# A nanobody against POC1B, mutant by mutant

A lone tryptophan marked our site, at the end of a strand in which two arginines alternated with threonine, valine and leucine. That strand and its neighbours belonged to POC1 centriolar protein homolog B from Clupeocephala, possibly just one domain of it, and our binder was a nanobody. Every structure and binding outcome here came from computation, and none was measured.

The target: MASVLEDPTLERHFKGHKDAVTCADFNPNQKQLATGSVDKTLMIWNLAPKGRAFRFVGHQDAITGLQFSQSGGLVASSSKDRTVRLWTPSM

The starting nanobody: QVQLVESGGGLVQAGDSLRVSCAGSGFTSGAVLMGWFRQAPGKEREFVASIIFRSVTNYADSVRGRFTISRDNAESMMYLQMNSLKPEDTAVYYCAAVEMPPGSTVRLDDMDYWGQGTQVTVSS

Predicted structure:
Amino acid sequence: MASVLEDPTLERHFKGHKDAVTCADFNPNQKQLATGSVDKTLMIWNLAPKGRAFRFVGHQDAITGLQFSQSGGLVASSSKDRTVRLWTPSM
Amino acid sequence: QVQLVESGGGLVQAGDSLRVSCAGSGFTSGAVLMGWFRQAPGKEREFVASIIFRSVTNYADSVRGRFTISRDNAESMMYLQMNSLKPEDTAVYYCAAVEMPPGSTVRLDDMDYWGQGTQVTVSS
């Protein structure tokens, strides 16, 4: 029996984190991805082809979670440093 | 003026489940971080659980796997589902919240606003 569905294909590599990625969330606007990592940084990736990425530094230990606000104008992150940070992804 | 109002506390037996709720109002920019704390008689208030926006959760080790914090999509209600309750869980449970300006940092246990509390009593 042949499948009529195609296997998923890789559309883009998001390279920039120096250690394991622990969390990710898409902006509700569908144009950005946020990632958090053991490397203590949050990255915002613009999803357009060859779109730019921005690195956000401030957490003192691994990032453990993140989420965009409902509007997509803010990202919050939690860390093993026992803090929460609120970031503006559009710079 | 920010107001947090807890409800749903009561008396239950060990092993039972109970769900407490927190209604929040009066936020200017919304509560980015909310949480549950508890205080047993003669003890310091202690962290139970927190939630960022709708889904980023943290728990005290003593409740992990038994308690679940959640928030509705409108972010006006927060819940704590408490399963497999033990007498040690007997306490007044407080809802708490932080309004965070963009670019700010807060500690997970450093809350700005507090409710009046709801009593949960677990008998053996």

Numbering ran sequentially along each chain, without an antibody scheme. The nanobody's CDR3 loop lay along the target's strand from Arg82 to Leu86, just before that tryptophan, Trp87, while CDR2 covered the area around the target's Gln67. A script chose the mutations, and each mutant was compared with the reference, the best design up to that point.

## 1. S104P

With S104P, the binder was predicted to rank far below the reference. Ser104 in CDR3 had shared a backbone hydrogen bond with the target's Leu86, and with proline no reliable pose emerged. Proline lacks an amide hydrogen and restricts the backbone, so it probably disrupted the pairing of loop and strand.

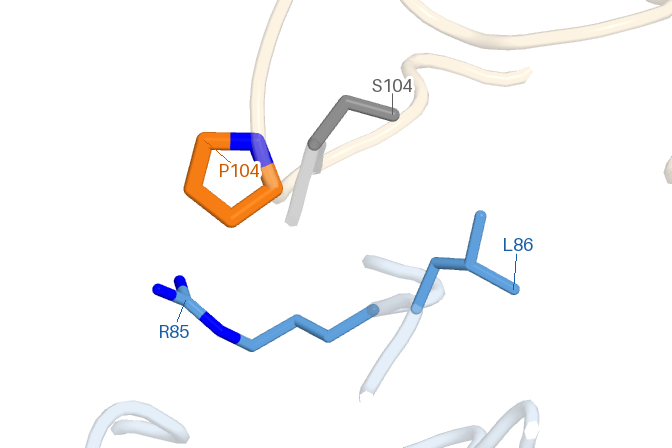
S104P beside the target's Arg85 and Leu86, with the old side chain gray, the new one orange and target residues blue. These views use one predicted model apiece and draw its polar contacts as dashes; the text follows the consensus of the predictions, so the two can differ.

## 2. R54A/S104A

For R54A/S104A, predicted binding went down sharply. Ala104 preserved the backbone bond to the target's Leu86. In CDR2, Arg54 had leaned on the target's Gln67 and hydrogen-bonded to both it and the Phe68 backbone, whereas alanine only grazed Gln67. That made the missing arginine the likelier cause, though the pair was not separated.

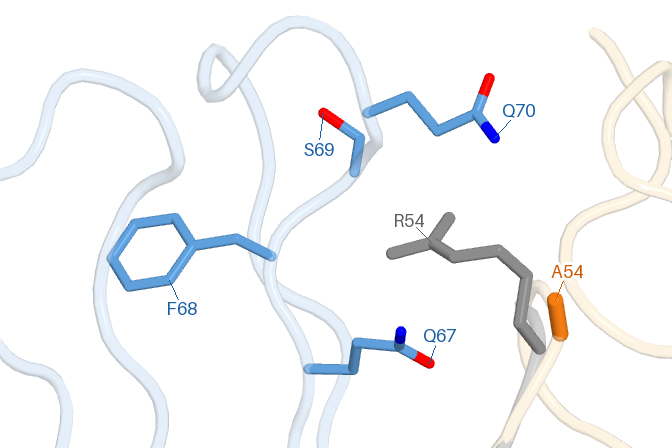
R54A with the target's Gln67, Phe68, Ser69 and Gln70.

## 3. F53Y/V106T

Computed against the reference, F53Y/V106T came out positive for binding. In CDR2, tyrosine covered the same target residues as phenylalanine: Gln67, Phe68, Ser69 and Ala76. In CDR3, Thr106 retained valine's backbone bond to the target's Val84. Each added a hydroxyl while keeping a similar shape, but the contacts did not explain the gain. Both were carried forward.

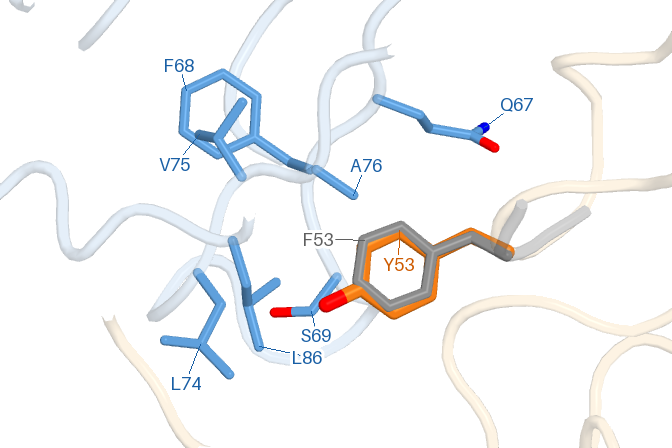
F53Y among the target's Gln67, Phe68, Ser69 and Ala76.

## 4. Y53R/P101D

If tested, Y53R/P101D was expected to finish behind the reference. Arg53 no longer reached the target's Phe68, and the neighbouring Arg54 lost touch with the target's Gln70. CDR3 position 101 only brushed the target's Leu86, before and after. A flexible, charged chain may have replaced the ring poorly, or losing proline may have loosened CDR3.

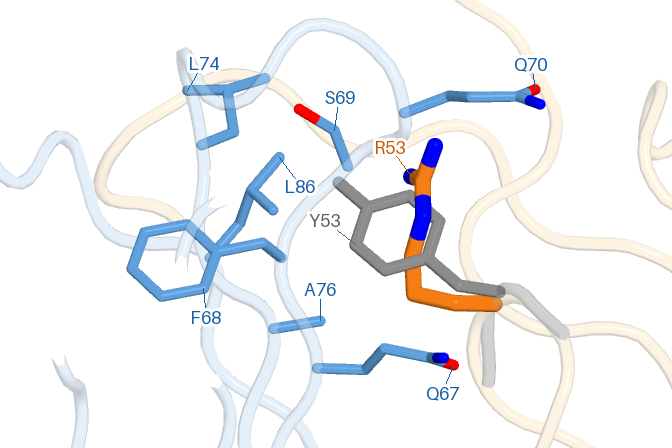
Y53R near the target's Gln67, Phe68, Ser69 and Ala76.

## 5. S104R/D109R

In terms of predicted binding, S104R/D109R was a step backward from the reference. Arg104 held the backbone bond to the target's Leu86, but reversing the charge at CDR3 position 109 removed a salt bridge with the target's Arg82. Two more arginines plausibly sat badly near a strand that was already positive.

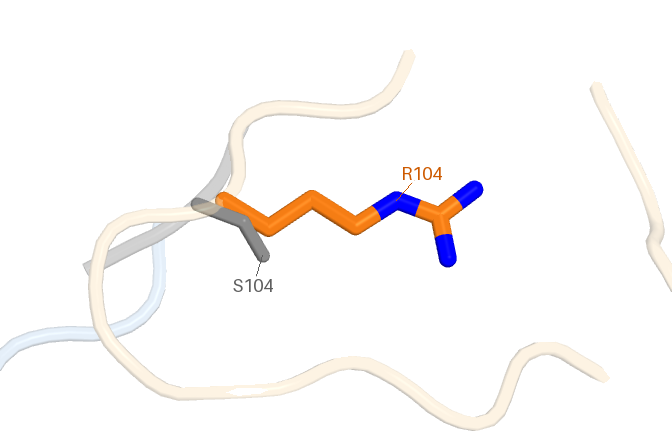
S104R, with no target residue near enough to draw.

## 6. Y53Q/R54Y

Y53Q/R54Y made modelled binding much weaker. Gln53 still met the target's Gln67 and Ala76 but gave up Phe68 and Ser69. Tyr54 kept its backbone bond to Gln67 and its contact with Gln70, yet lost arginine's packing against Gln67 and its bond to Phe68. Apparently a ring one position along could not stand in for the original pair.

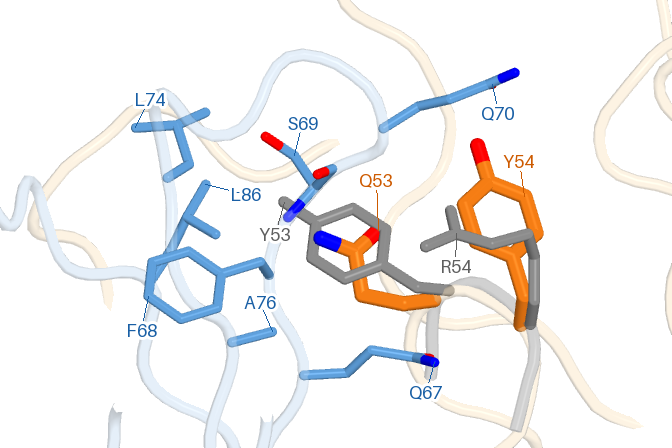
Y53Q/R54Y facing the target's Gln67, Phe68, Ser69 and Gln70.

## 7. I52D/R107K

With I52D/R107K, the binder likely ranked far below the reference, and it had no dependable pose. Ile52 in CDR2 had rested against the target's Ser78 and Val84, while Arg107 in CDR3 had sat near the like-charged target Arg82. Lysine conserved that charge, so suspicion fell on aspartate, which is costly to bury against a valine.

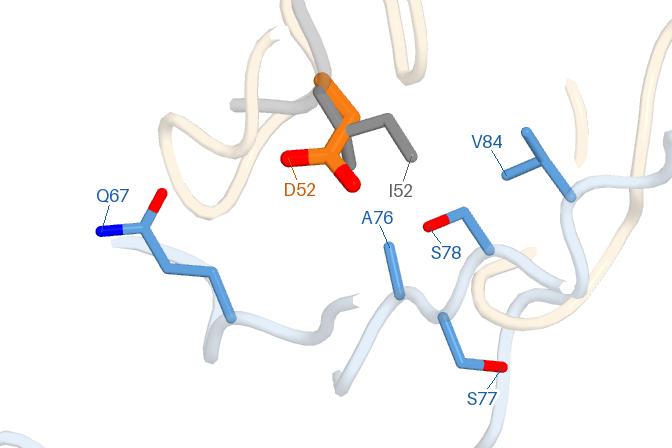
I52D laid onto the earlier design's pose, near the target's Ala76, Ser78 and Val84.

## 8. D109N

For D109N, predicted binding stayed about where it was, and so the reference stood. Asparagine gave up the salt bridge to the target's Arg82 and found no lasting contact instead. The bridge therefore seemed worth little, as is common for exposed ion pairs, and its loss alone probably did not explain mutant 5.

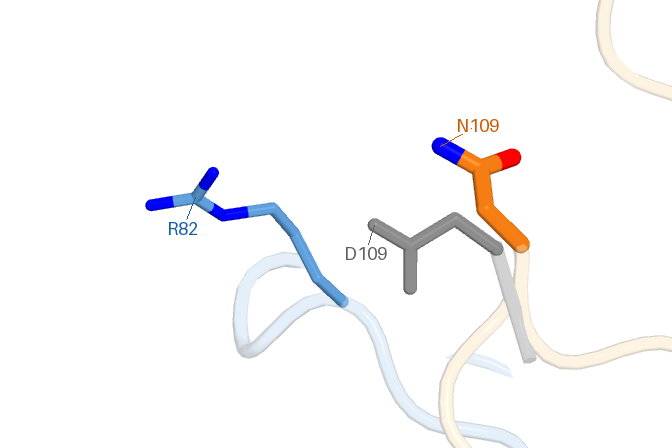
D109N beside the target's Arg82.

## 9. N58H/G103D

Set against the reference, N58H/G103D had a positive computed outcome. Asn58 in CDR2 had made no stable contact, but histidine hydrogen-bonded to the target's Ser78. In CDR3, Asp103 kept glycine's backbone bond to the target's Leu86 and added hydrogen bonds to the side chain and backbone of Thr88. Either new polar partnership could have helped, and both mutations joined the reference.

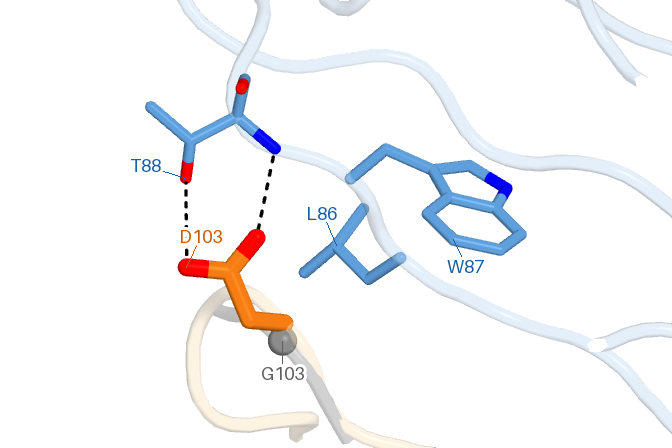
G103D alongside the target's Leu86, Trp87 and Thr88.

## 10. S55I/S104G

Put to a test, S55I/S104G was predicted to trail the reference. In CDR2, isoleucine kept the backbone bond to the target's Gln67 but traded serine's side-chain hydrogen bond for packing. Gly104 still paired with the target's Leu86. The binder also lost Arg54's bond to Phe68 and Asp109's bridge to Arg82. The missing hydroxyl, or a more flexible CDR3, may have been responsible.

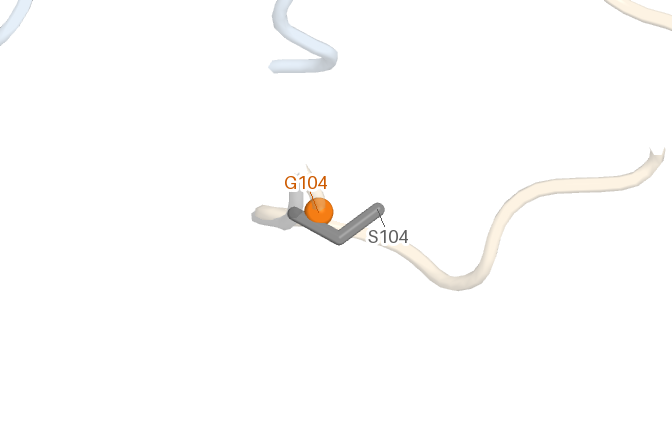
S104G, with no target residue within drawing range.

## 11. V56H/T105E

For expected binding, V56H/T105E was a long step back from the reference. His56 in CDR2 kept valine's contacts with the target's Gly65 and Leu66 and added a hydrogen bond to the Leu66 backbone. Glu105 in CDR3 turned threonine's hydrogen bond with the target's Arg85 into a salt bridge, but left Thr83. Meanwhile, the binder's His58 and Asp109 lost their links to Ser78 and Arg82. The new bonds apparently could not make up for replacing two compact, branched side chains.

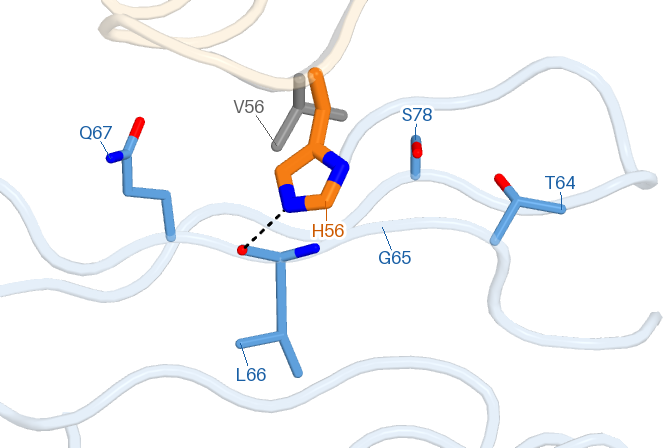
V56H near the target's Gly65, Leu66, Gln67 and Ser78.

## 12. R54Q/P102T

R54Q/P102T weakened predicted binding relative to the reference. Gln54 retained only the backbone bond to the target's Gln67, losing arginine's packing against Gln67 and Gln70 and its bond to Phe68. In CDR3, Thr102 touched the target's Leu74 just as proline had. Arginine's reach again looked useful, although proline's rigidity could also have mattered.

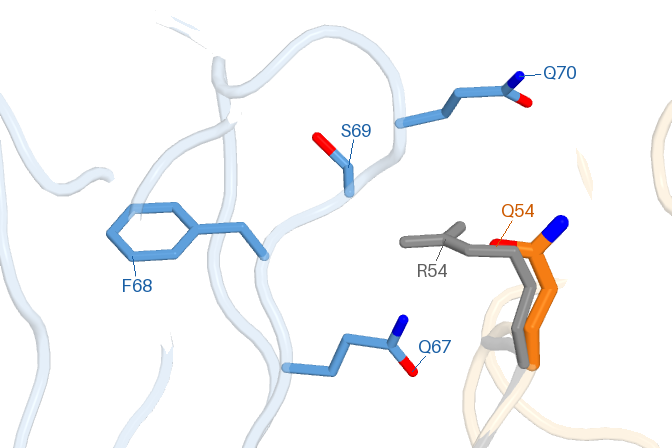
R54Q with the target's Gln67, Phe68, Ser69 and Gln70.

## 13. A31N

With A31N, the binder was predicted to rank above the reference. Ala31 in CDR1 had no consistent contact, while the longer asparagine reached the target's Leu86, which the binder's Val32 now left. In CDR2, Ile52 shifted from the target's Ser78 and Val84 to Ala76, and Val56 gained Gln67 and Ala76. This single mutation earned the credit, perhaps by reseating the loops, and was carried forward.

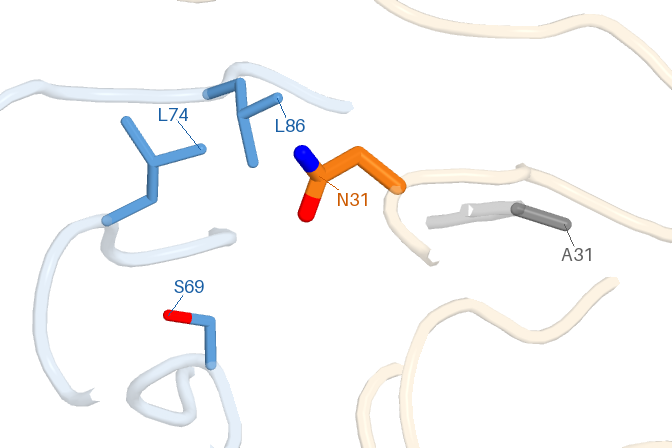
A31N near the target's Ser69, Leu74 and Leu86.

## 14. Y53H/T57S

For Y53H/T57S, computed binding went down. Tyr53 by now also touched the target's Leu86, and histidine lost both that contact and Phe68, although the binder's Ile52 regained Val84. CDR2 position 57 merely skimmed the target's Ser78 either way. The smaller, more polar ring at 53 seemed the likelier culprit.

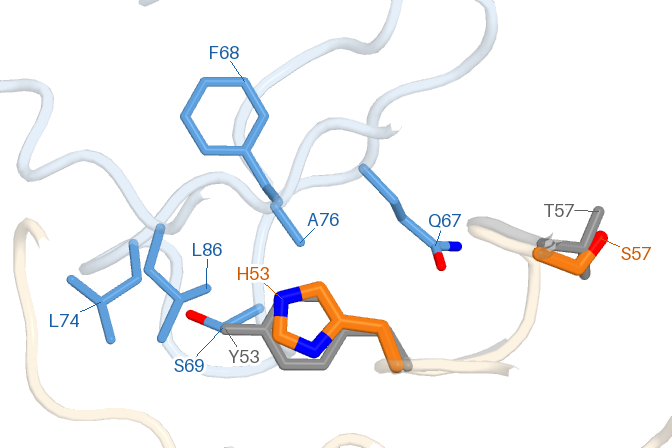
Y53H/T57S with the target's Gln67, Phe68, Ser69, Ala76 and Leu86.

## 15. Y53F/S55T

Computed against the reference, Y53F/S55T was essentially flat for binding and was not adopted. Phenylalanine matched all of tyrosine's contacts. Thr55 kept serine's hydrogen bonds to the target's Gln67 and added some packing, while the binder's Ile52 moved from Ala76 to Leu86. This suggested that the ring mattered more than the hydroxyl at 53, and that threonine could do serine's job at 55.

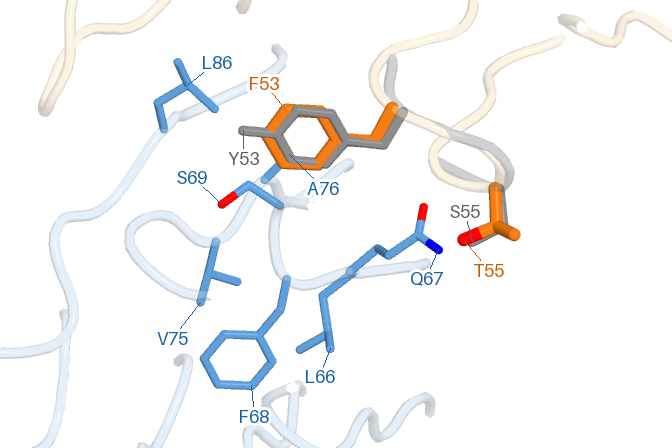
Y53F/S55T among the target's Gln67, Phe68, Ser69, Ala76 and Leu86.

## 16. T105E/L108A

If tested, T105E/L108A was expected to fall far behind the reference. Glu105 abandoned the target's Thr83 and Arg85 and lay against Arg82 instead. Leu108 in CDR3 had both nestled against Arg82 and paired with its backbone, and alanine did neither. Contacts shifted in all three loops, with the binder's Asn31 and Tyr53 leaving Leu86. CDR3 had probably lost an anchor, though glutamate at 105 had also featured in an earlier large predicted loss.

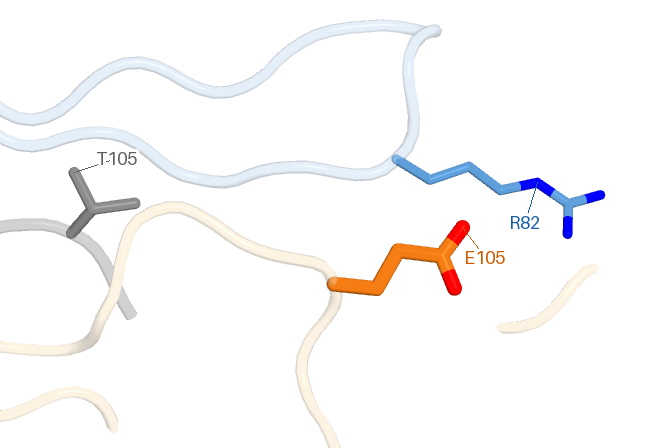
T105E near the target's Arg82, with the old binder laid onto the new pose.

## What this target wanted

The best design was mutant 13, carrying A31N/F53Y/N58H/G103D/V106T. It was predicted to bind far better than the start, with a confidently modelled interface.

Its sequence: QVQLVESGGGLVQAGDSLRVSCAGSGFTSGNVLMGWFRQAPGKEREFVASIIYRSVTHYADSVRGRFTISRDNAESMMYLQMNSLKPEDTAVYYCAAVEMPPDSTTRLDDMDYWGQGTQVTVSS

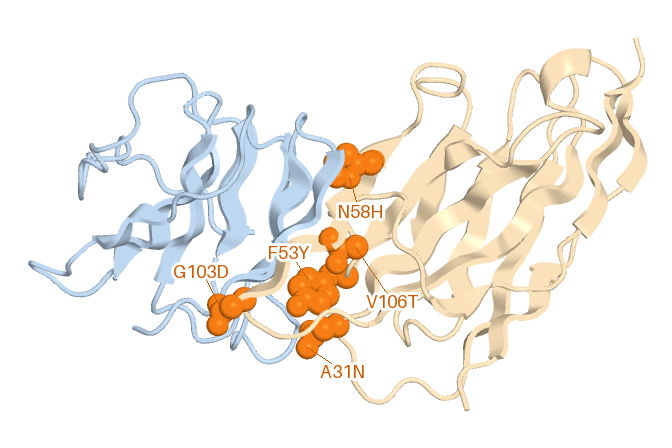
The whole final complex, with the target pale blue, the binder pale orange and the side chains that differ from the start as orange spheres.

The predictions favored a CDR3 whose backbone paired with the target's Arg82, Val84 and Leu86 through binder positions 108, 106, 104 and 103. Along it, they favored leucine at 108, threonine at 106 and 105, serine at 104, and aspartate at 103 to reach the target's Thr88.

In CDR2, they favored hydrophobic residues at 52 and 56, tyrosine or phenylalanine at 53, and a small hydroxyl side chain at 55 for the target's Gln67. Histidine suited 58, near the target's Ser78. Arginine was preferred at 54, although the final model showed only its backbone bond. In CDR1, asparagine at 31 added cover for the target's Leu86.

The predictions argued against proline at 104 and, less certainly because these mutations came in pairs, against acidic residues at 52 or 105, extra arginines in CDR3, and trimming Leu108. Salt bridges to the target's arginines brought no evident reward, so the models favored preserving backbone pairing and close fit first.